Q: The target is a DUF7344 domain-containing protein from Haloarculaceae.

Target sequence: MTISQTTTTNRDLGDAFDILGSYRRRLVLARASGADEAVPIGRLATELAAAEAEKPETAVTTSERDRNKIRLHHADIPALAAAGLVRYDPQRRLVSAGELPLEGEEWLEMPVVEALEAWNGR

Starting minibinder: SRARRRRIVREFLRRSPGVFRELRRDFEARFGDSPAGRAFRRFDEEDQADVLLNASPGDEREYLRALEAL

Co-folded model of the target and the binder:
Amino acid sequence: MTISQTTTTNRDLGDAFDILGSYRRRLVLARASGADEAVPIGRLATELAAAEAEKPETAVTTSERDRNKIRLHHADIPALAAAGLVRYDPQRRLVSAGELPLEGEEWLEMPVVEALEAWNGR
Amino acid sequence: SRARRRRIVREFLRRSPGVFRELRRDFEARFGDSPAGRAFRRFDEEDQADVLLNASPGDEREYLRALEAL
């Protein structure tokens, strides 16, 4: 029984806080882990833009969606992929998740400390 | 355990002060004028981080419950 004792480093814990404390990154995980198929980056960008502007997805402008696609492509997805939580197909612009300690809306609803415990307990 | 929970909170504040400030800003935007927001402001940053990390996001009652647990 050594997993939580020997495998967590200061850097790994910081990565966990940066991911679990980010609404954007939790949303990506929720959608990737909740879907049977890979999720288009544009789909995620529209949802994030709608949440950010507090408006329906049908009211999201092209500029808002494109800004979010850029942030997903250059920051959020790379951080999640570096942590081993998602896979990204840059040609198809599709995001998928492997085995994760949480699924779907759990990523958005679970308190950060509980999610961290699930993360470390594996 | 409660002691492990407080160690996690202190590590969070040390390692990710920017994430803490973002979570606090988001909380204040949504609940700053509510009973939870008024109670929250009376606590120091360690207690505030404890609440933000231990409450289910988005439900005022969950924040109040977390505040009561301090």
């Amino acid at each position: 029984m050594t997993i939580s004792q020997t495998t967590t480093t200061n850097r790994d814990l910081g990565d966990a806080f940066d991911i679990l404390g980010s609404y954007r990154r939790r949303l990506v995980l929720a959608r990737a882990s909740g879907a049977d198929e890979a999720v288009p980056i544009g789909r995620l960008a529209t949802e994030l833009a709608a949440a950010e502007a507090e408006k329906p997805e049908t009211a999201v402008t092209t500029s808002e969606r494109d800004r979010n696609k850029i942030r997903l492509h250059h920051a959020d997805i790379p951080a999640l992929a570096a942590a081993g939580l998602v896979r990204y197909d840059p040609q198809r612009r599709l995001v998928s998740a492997g085995e994760l300690p949480l699924e779907g809306e759990e990523w958005l609803e679970m308190p950060v400390v509980e999610a961290l415990e699930a993360w470390n307990g594996r | 355990s409660r002691a492990r929970r407080r160690r996690i909170v202190r590590e969070f504040l040390r390692r990710s002060p920017g994430v803490f400030r973002e979570l606090r800003r988001d909380f204040e935007a949504r609940f700053g004028d509510s009973p939870a927001g008024r109670a929250f402001r009376r606590f120091d940053e360690e207690d505030q981080a404890d609440v933000l990390l231990n409450a289910s996001p988005g439900d005022e009652r969950e924040y109040l419950r977390a505040l009561e647990a301090l």

A: Every structure and binding verdict here is computed rather than measured.

Q: The first variant is p.Ser16Tyr + p.Ser56Arg, both in binder loops. Ser16 grazes the target's Gly14, Phe17 and Asp18, and Ser56 hydrogen-bonds to the backbone of its Glu109. What happens?

A: Predicted affinity is far lower, and the binder cannot be placed reliably. Either large side chain may crowd a space that suits serine. The starting design remains the running best.

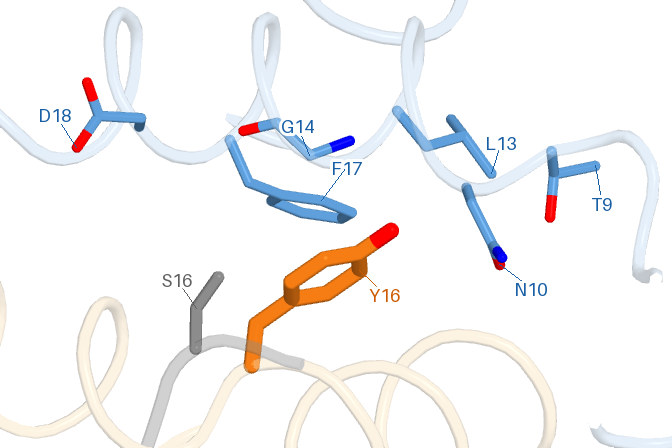
The p.Ser16Tyr swap near target Gly14, Phe17 and Asp18, with the old side chain gray, the new one orange and target residues blue. Here and below, any dashes link polar atoms that lie close in one sampled model; the text counts only contacts that most of the models share.

Q: What about p.Leu23Asp? Leu23, in the binder's second helix, just reaches the target's Gly21.

A: The variant is much less likely to bind, by the model, and has no dependable placement. Glycine offers no side chain to pair with a charge, so aspartate may lose water here without compensation.

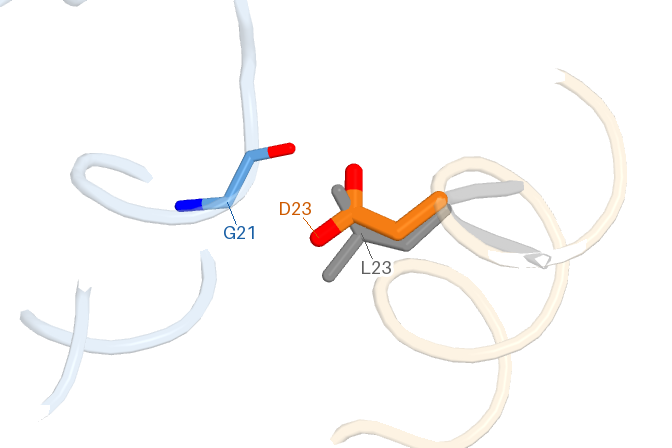
The p.Leu23Asp swap by target Gly21, overlaid on the earlier design's pose.

Q: Leu53, in the binder's fourth helix, lies against the target's Val112 and Val113 and forms backbone-to-backbone hydrogen bonds with them. How does p.Leu53Trp fare?

A: Predicted affinity drops sharply, and the docking becomes uncertain. The bulky indole may keep the backbones from meeting.

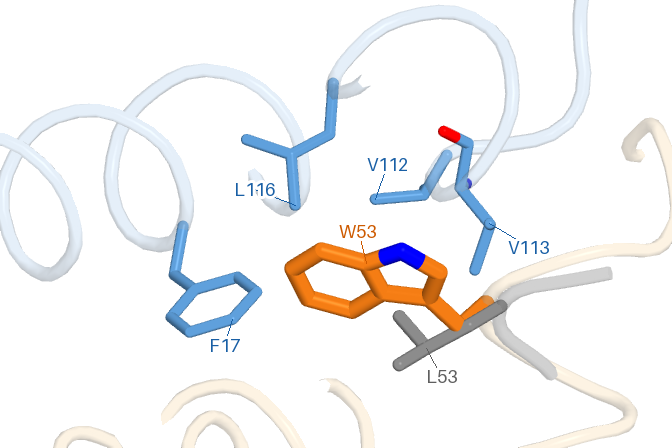
The p.Leu53Trp swap near target Phe17, Val112, Val113 and Leu116, overlaid on the earlier pose.

Q: Next is p.Arg15Gln + p.Asn54Ser. Arg15, in the first helix, hydrogen-bonds to the target's Asn10, backbone included, and rests against Asn10 and Leu13. Asn54, in the fourth, leans on target Val113.

A: Predicted affinity is far higher, and this becomes the running best, with both swaps carried forward. Gln15 stays against Asn10 and hydrogen-bonds to the target backbone at Asn10 and Gly14, while Ser54 only skims Pro111 and Val113. A neutral residue may suit this uncharged patch, or serine may ease the fit beside Leu53, but the credit cannot be divided.

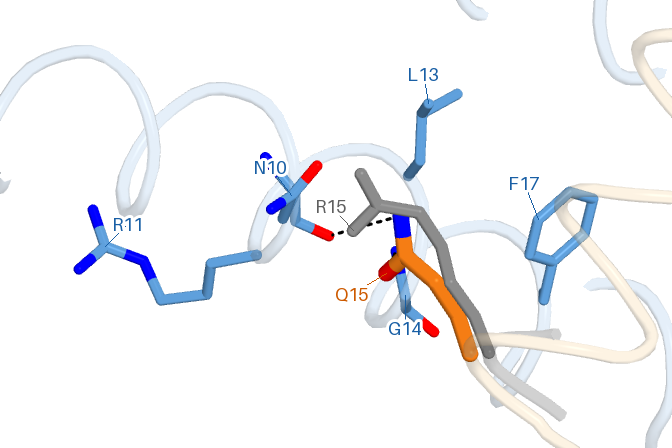
The p.Arg15Gln swap among target Asn10, Arg11, Leu13, Gly14 and Phe17.

Q: On that background, what does p.Leu23Phe + p.Pro57Leu do? Leu23 brushes target Gly21, and Pro57, in the loop after the fourth helix, sits against target Glu109.

A: By the model, binding is far less likely, with no trustworthy arrangement of the chains. Phenylalanine may be too bulky, or the loop may need proline's stiffness.

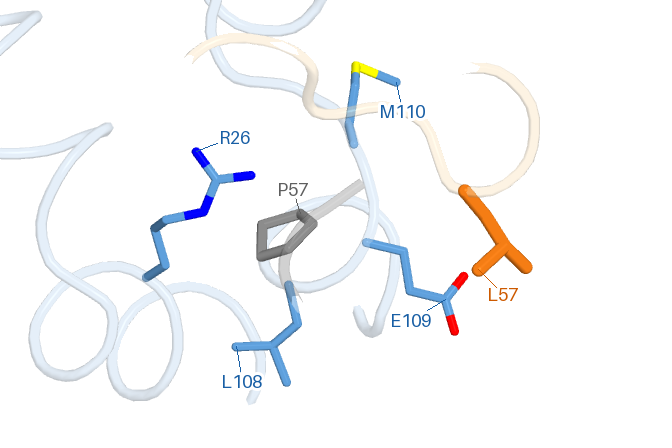
The p.Pro57Leu swap near target Arg26, Leu108, Glu109 and Met110, overlaid on the earlier pose.

Q: And p.Pro57Asp alone, replacing the ring that meets target Glu109?

A: Predicted affinity is much lower, and no clear binding mode emerges. Losing proline probably loosens the loop, and an acid beside Glu109 could add repulsion.

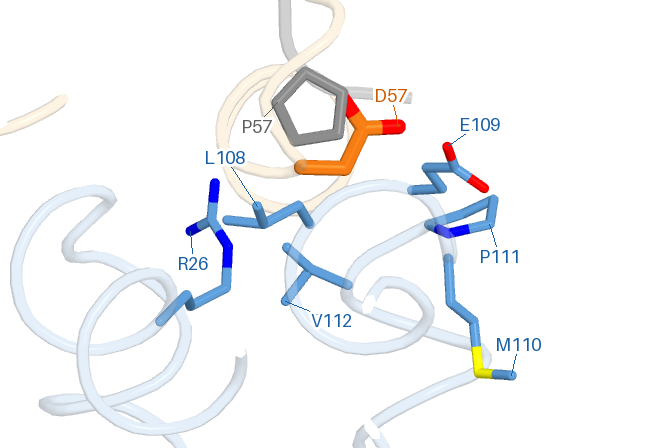
The p.Pro57Asp swap near target Arg26 and the stretch from Leu108 to Val112.

Q: Consider p.Glu11Tyr + p.Leu23Phe. Glu11, in the first helix, lightly contacts the target's Asn10, Leu13 and Phe17, as Leu23 does its Gly21.

A: This pair is far less likely to bind, by the model, and its position is unresolved. A light contact need not mean there is room for an aromatic ring, though either swap could be responsible.

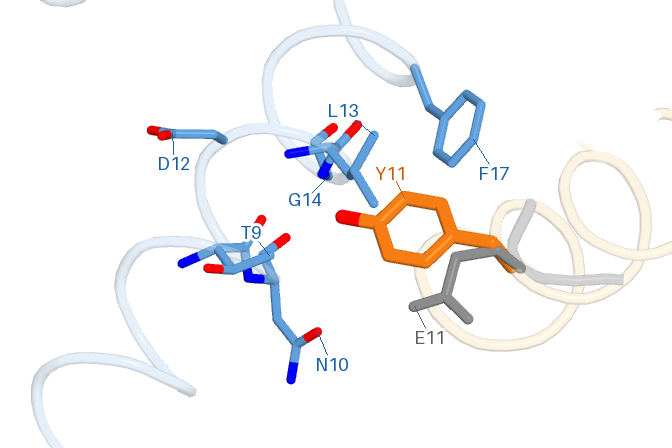
The p.Glu11Tyr swap near target Asn10, Leu13 and Phe17, overlaid on the earlier pose.

Q: Arg5, in the first helix, only grazes target Val113. What comes of p.Arg5Met?

A: Predicted affinity falls a long way. Met5 does settle against Val113, but the binder's overall position shifts. That move may cost more than the hydrophobic contact gains, although the contacts alone do not explain the loss.

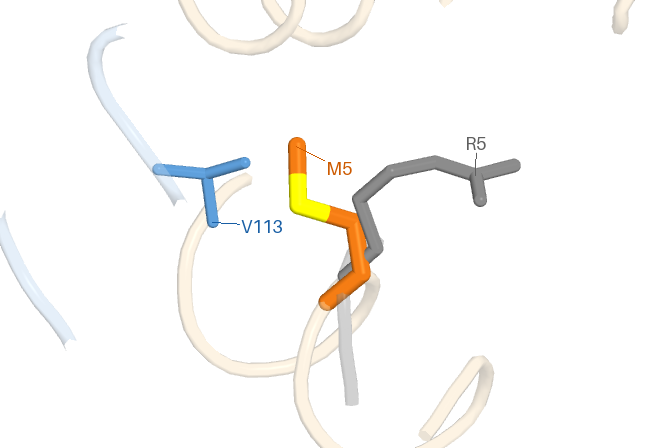
The p.Arg5Met swap beside target Val113.

Q: How about p.Ser16Val + p.Leu23Glu? Ser16 skims the target's Gly14, Phe17 and Asp18, and Leu23 its Gly21.

A: The model makes binding much less likely and finds no convincing complex. Glutamate brings a charge to position 23, as aspartate does, but branched valine could also strain the loop.

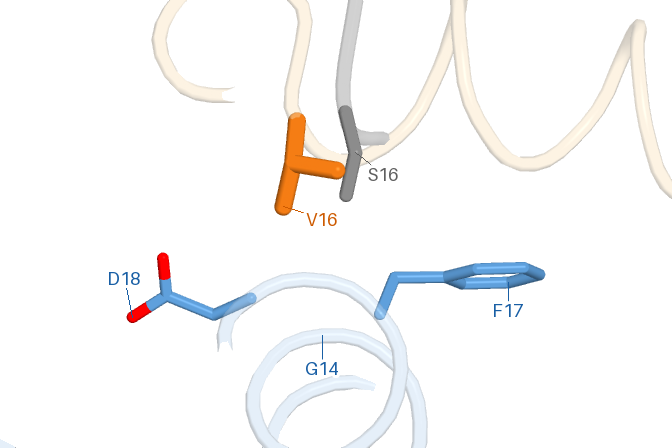
The p.Ser16Val swap near target Gly14, Phe17 and Asp18.

Q: In the running best, Leu53 rests on target Val112 and keeps its backbone bonds to Val112 and Val113. What does p.Leu53Ala give?

A: A far lower predicted affinity, with no reliable docking. Alanine has the same backbone groups, so the side chain appears to matter. Since tryptophan also fares badly, leucine's particular size probably helps seat this segment.

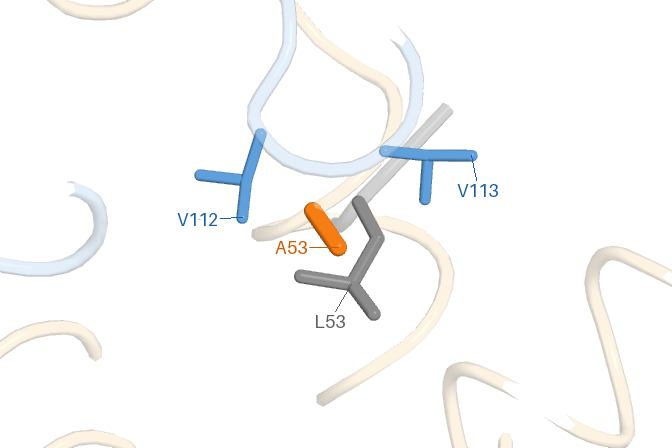
The p.Leu53Ala swap by target Val112 and Val113.

Q: Take p.Ala55Met + p.Pro57Arg, in the same binder loop. Ala55 just reaches target Pro111, and Pro57 lies against Glu109.

A: Binding is much less likely, by the model, and the placement is uncertain. Arginine could in principle pair with Glu109, yet every replacement of Pro57 so far accompanies a loss, which suggests shape matters more than charge. Met55 may also contribute.

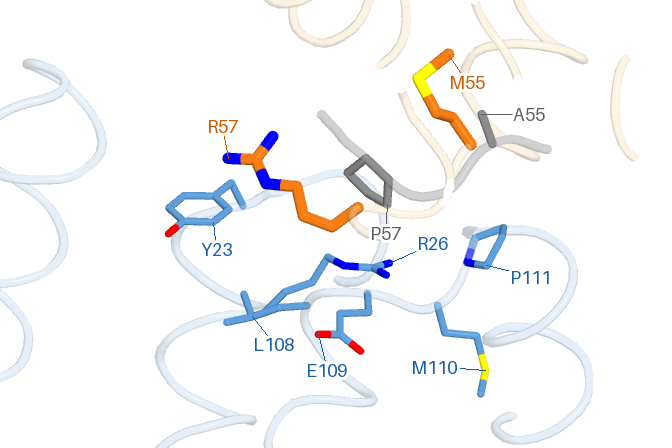
The p.Ala55Met + p.Pro57Arg swaps near target Tyr23, Arg26 and Leu108 to Pro111, overlaid on the earlier pose.

Q: What of p.Leu23His + p.Ser54Leu? Leu23 has slight contact with target Gly21, and Ser54 with target Pro111 and Val113.

A: Predicted affinity is far lower, without a well-defined complex. Histidine may fit poorly against Gly21, or leucine may crowd the neighboring backbone bonds.

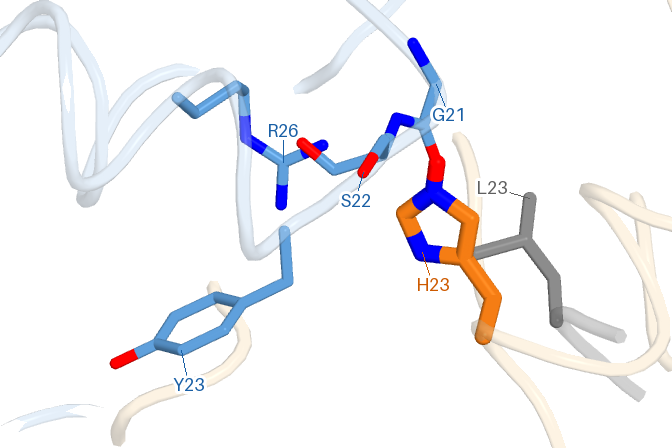
The p.Leu23His swap near target Gly21, Ser22, Tyr23 and Arg26.

Q: Now p.Gln15Arg + p.Ser56Thr. Gln15 touches target Asn10 and bonds to the backbone of Asn10 and Gly14, while Ser56 bonds to that of target Glu109.

A: The model rates this far less likely to bind and cannot settle its position. Arginine returns a charge to position 15, but the starting design docks with it, so threonine's extra methyl group is also a suspect.

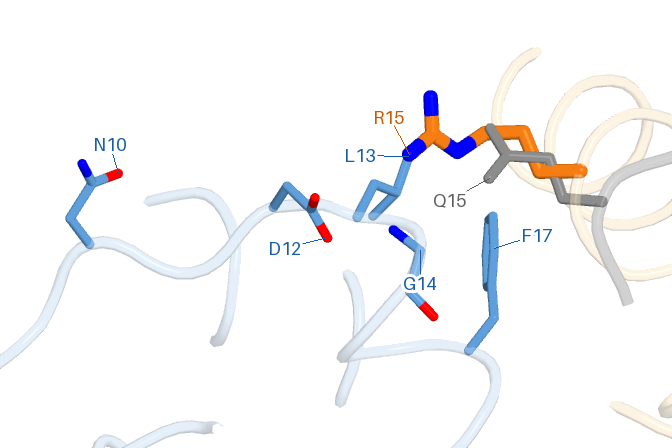
The p.Gln15Arg swap among target Asn10, Asp12, Leu13, Gly14 and Phe17.

Q: Val19, in the second helix, nestles against the target's Asp18 and Gly21, and Leu53 meets its Val112 and Val113. How does p.Val19Arg + p.Leu53Met do?

A: Predicted affinity declines steeply, leaving no credible docking. Arginine may be too long for valine's niche despite the nearby acid, or flexible methionine may fail to reproduce leucine's shape.

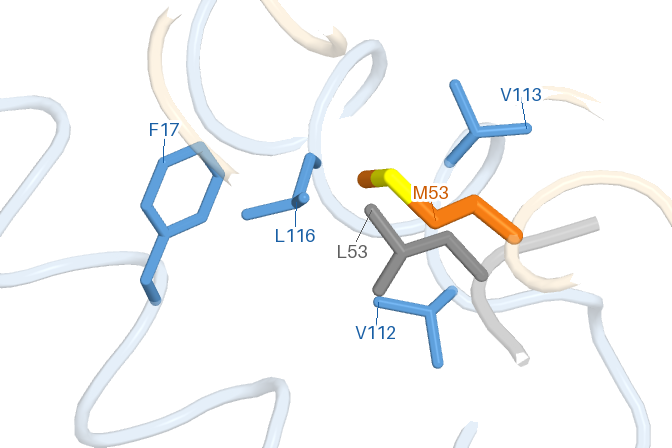
The p.Leu53Met swap near target Phe17, Val112, Val113 and Leu116.

Q: What about p.Glu11Asp, shortening the side chain that brushes target Asn10, Leu13 and Phe17?

A: It is much less likely to bind, by the model. Asp11 keeps no consistent contact with the target, although the binder's Gln15 now reaches Leu13. Aspartate's shorter reach and weaker preference for helices may both matter, but the lost contacts are slight for so large an effect.

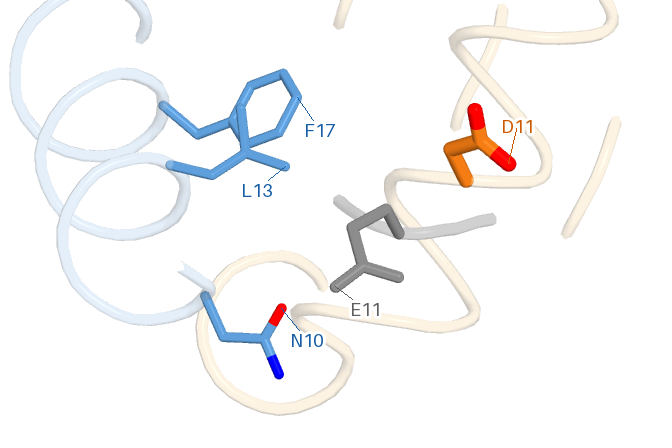
The p.Glu11Asp swap near target Asn10, Leu13 and Phe17.

Q: And p.Ser16Tyr + p.Arg21Pro? Ser16 grazes target Gly14, Phe17 and Asp18, while the binder's Arg21, in its second helix, makes no lasting target contact.

A: Predicted affinity is far lower, and the chains find no dependable fit. Proline could disrupt the helix without touching the target, and tyrosine may again crowd the loop.

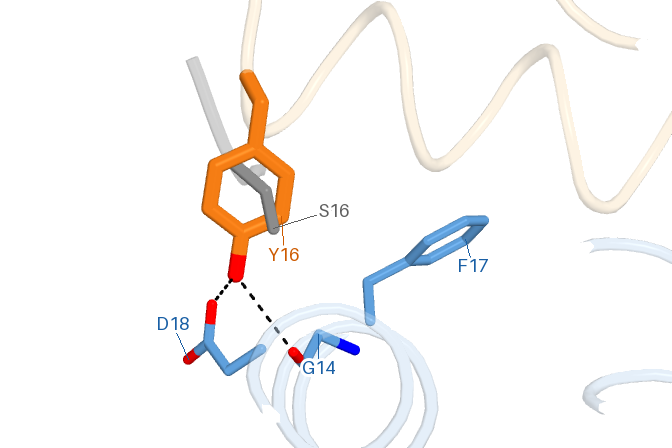
The p.Ser16Tyr swap beside target Gly14, Phe17 and Asp18.

Q: Phe12, in the binder's first helix, rests against the target's Phe17. What follows from p.Phe12Met?

A: By the model, binding becomes far less likely. Met12 still meets Phe17. The binder's Val19 trades contact with Gly21 for Phe17, and Leu53 gains contact with Val113. These rearrangements suggest that the flat, rigid ring holds a fit that methionine cannot.

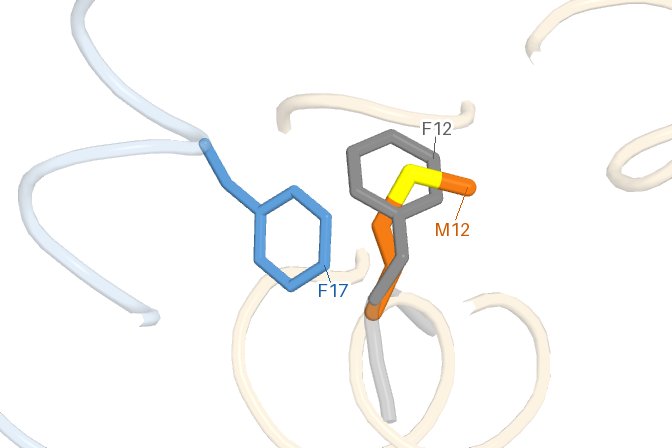
The p.Phe12Met swap against target Phe17.

Q: What does p.Gln15Met do? Gln15 lies against target Asn10 and hydrogen-bonds to the backbone of Asn10 and Gly14.

A: Predicted affinity is higher, making this the running best. Met15 gives up the hydrogen bonds and lies against Asn10, Leu13 and Phe17. Covering that largely hydrophobic patch probably outweighs polar bonds that must compete with water.

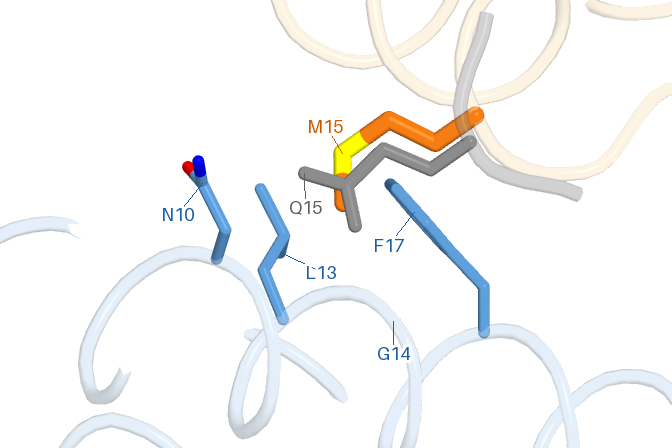
The p.Gln15Met swap among target Asn10, Leu13, Gly14 and Phe17.

Q: Which design is best overall?

A: The one carrying p.Arg15Met + p.Asn54Ser relative to the start. Its predicted affinity is far higher than the starting design's, and its interface is modelled with confidence.

Its sequence is: SRARRRRIVREFLRMSPGVFRELRRDFEARFGDSPAGRAFRRFDEEDQADVLLSASPGDEREYLRALEAL

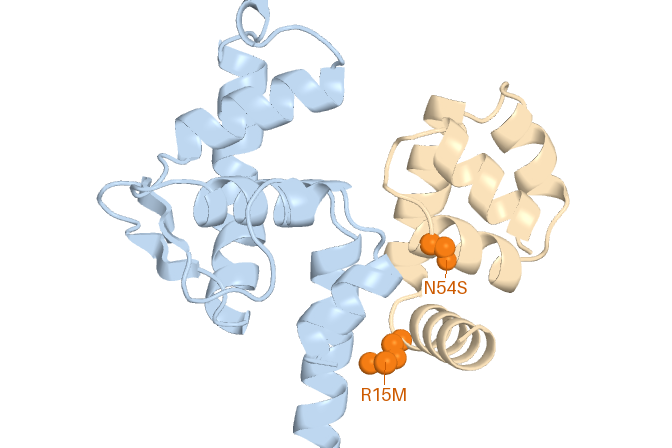
The whole final complex, with the target pale blue, the binder pale orange and side chains that differ from the start as orange spheres.

Q: What does this target want from a binder?

A: The predictions favor hydrophobic cover around the target's Phe17, supplied by binder Ile8, Phe12 and Met15. Ile8 also meets target Leu116, and Met15 reaches Asn10 and Leu13. Methionine beats glutamine at position 15, whereas position 12 prefers its aromatic ring. Binder Val19 and Leu23 add aliphatic contacts at target Gly21, and Arg4 forms a salt bridge with target Glu117, though neither Arg4 nor Ile8 is tested by a swap.

Along the target's Glu109 to Val113, the predictions favor leucine at binder position 53, with its backbone bonds, serine at 56 for the bond to Glu109, and proline at 57. Small residues at 16, 54 and 55 look prudent, but the evidence there and at 19 and 56 comes only from paired swaps.

The clearest things to avoid, by the model, are aspartate at 11, 23 or 57, methionine at 5 or 12, and a much larger or smaller side chain at 53.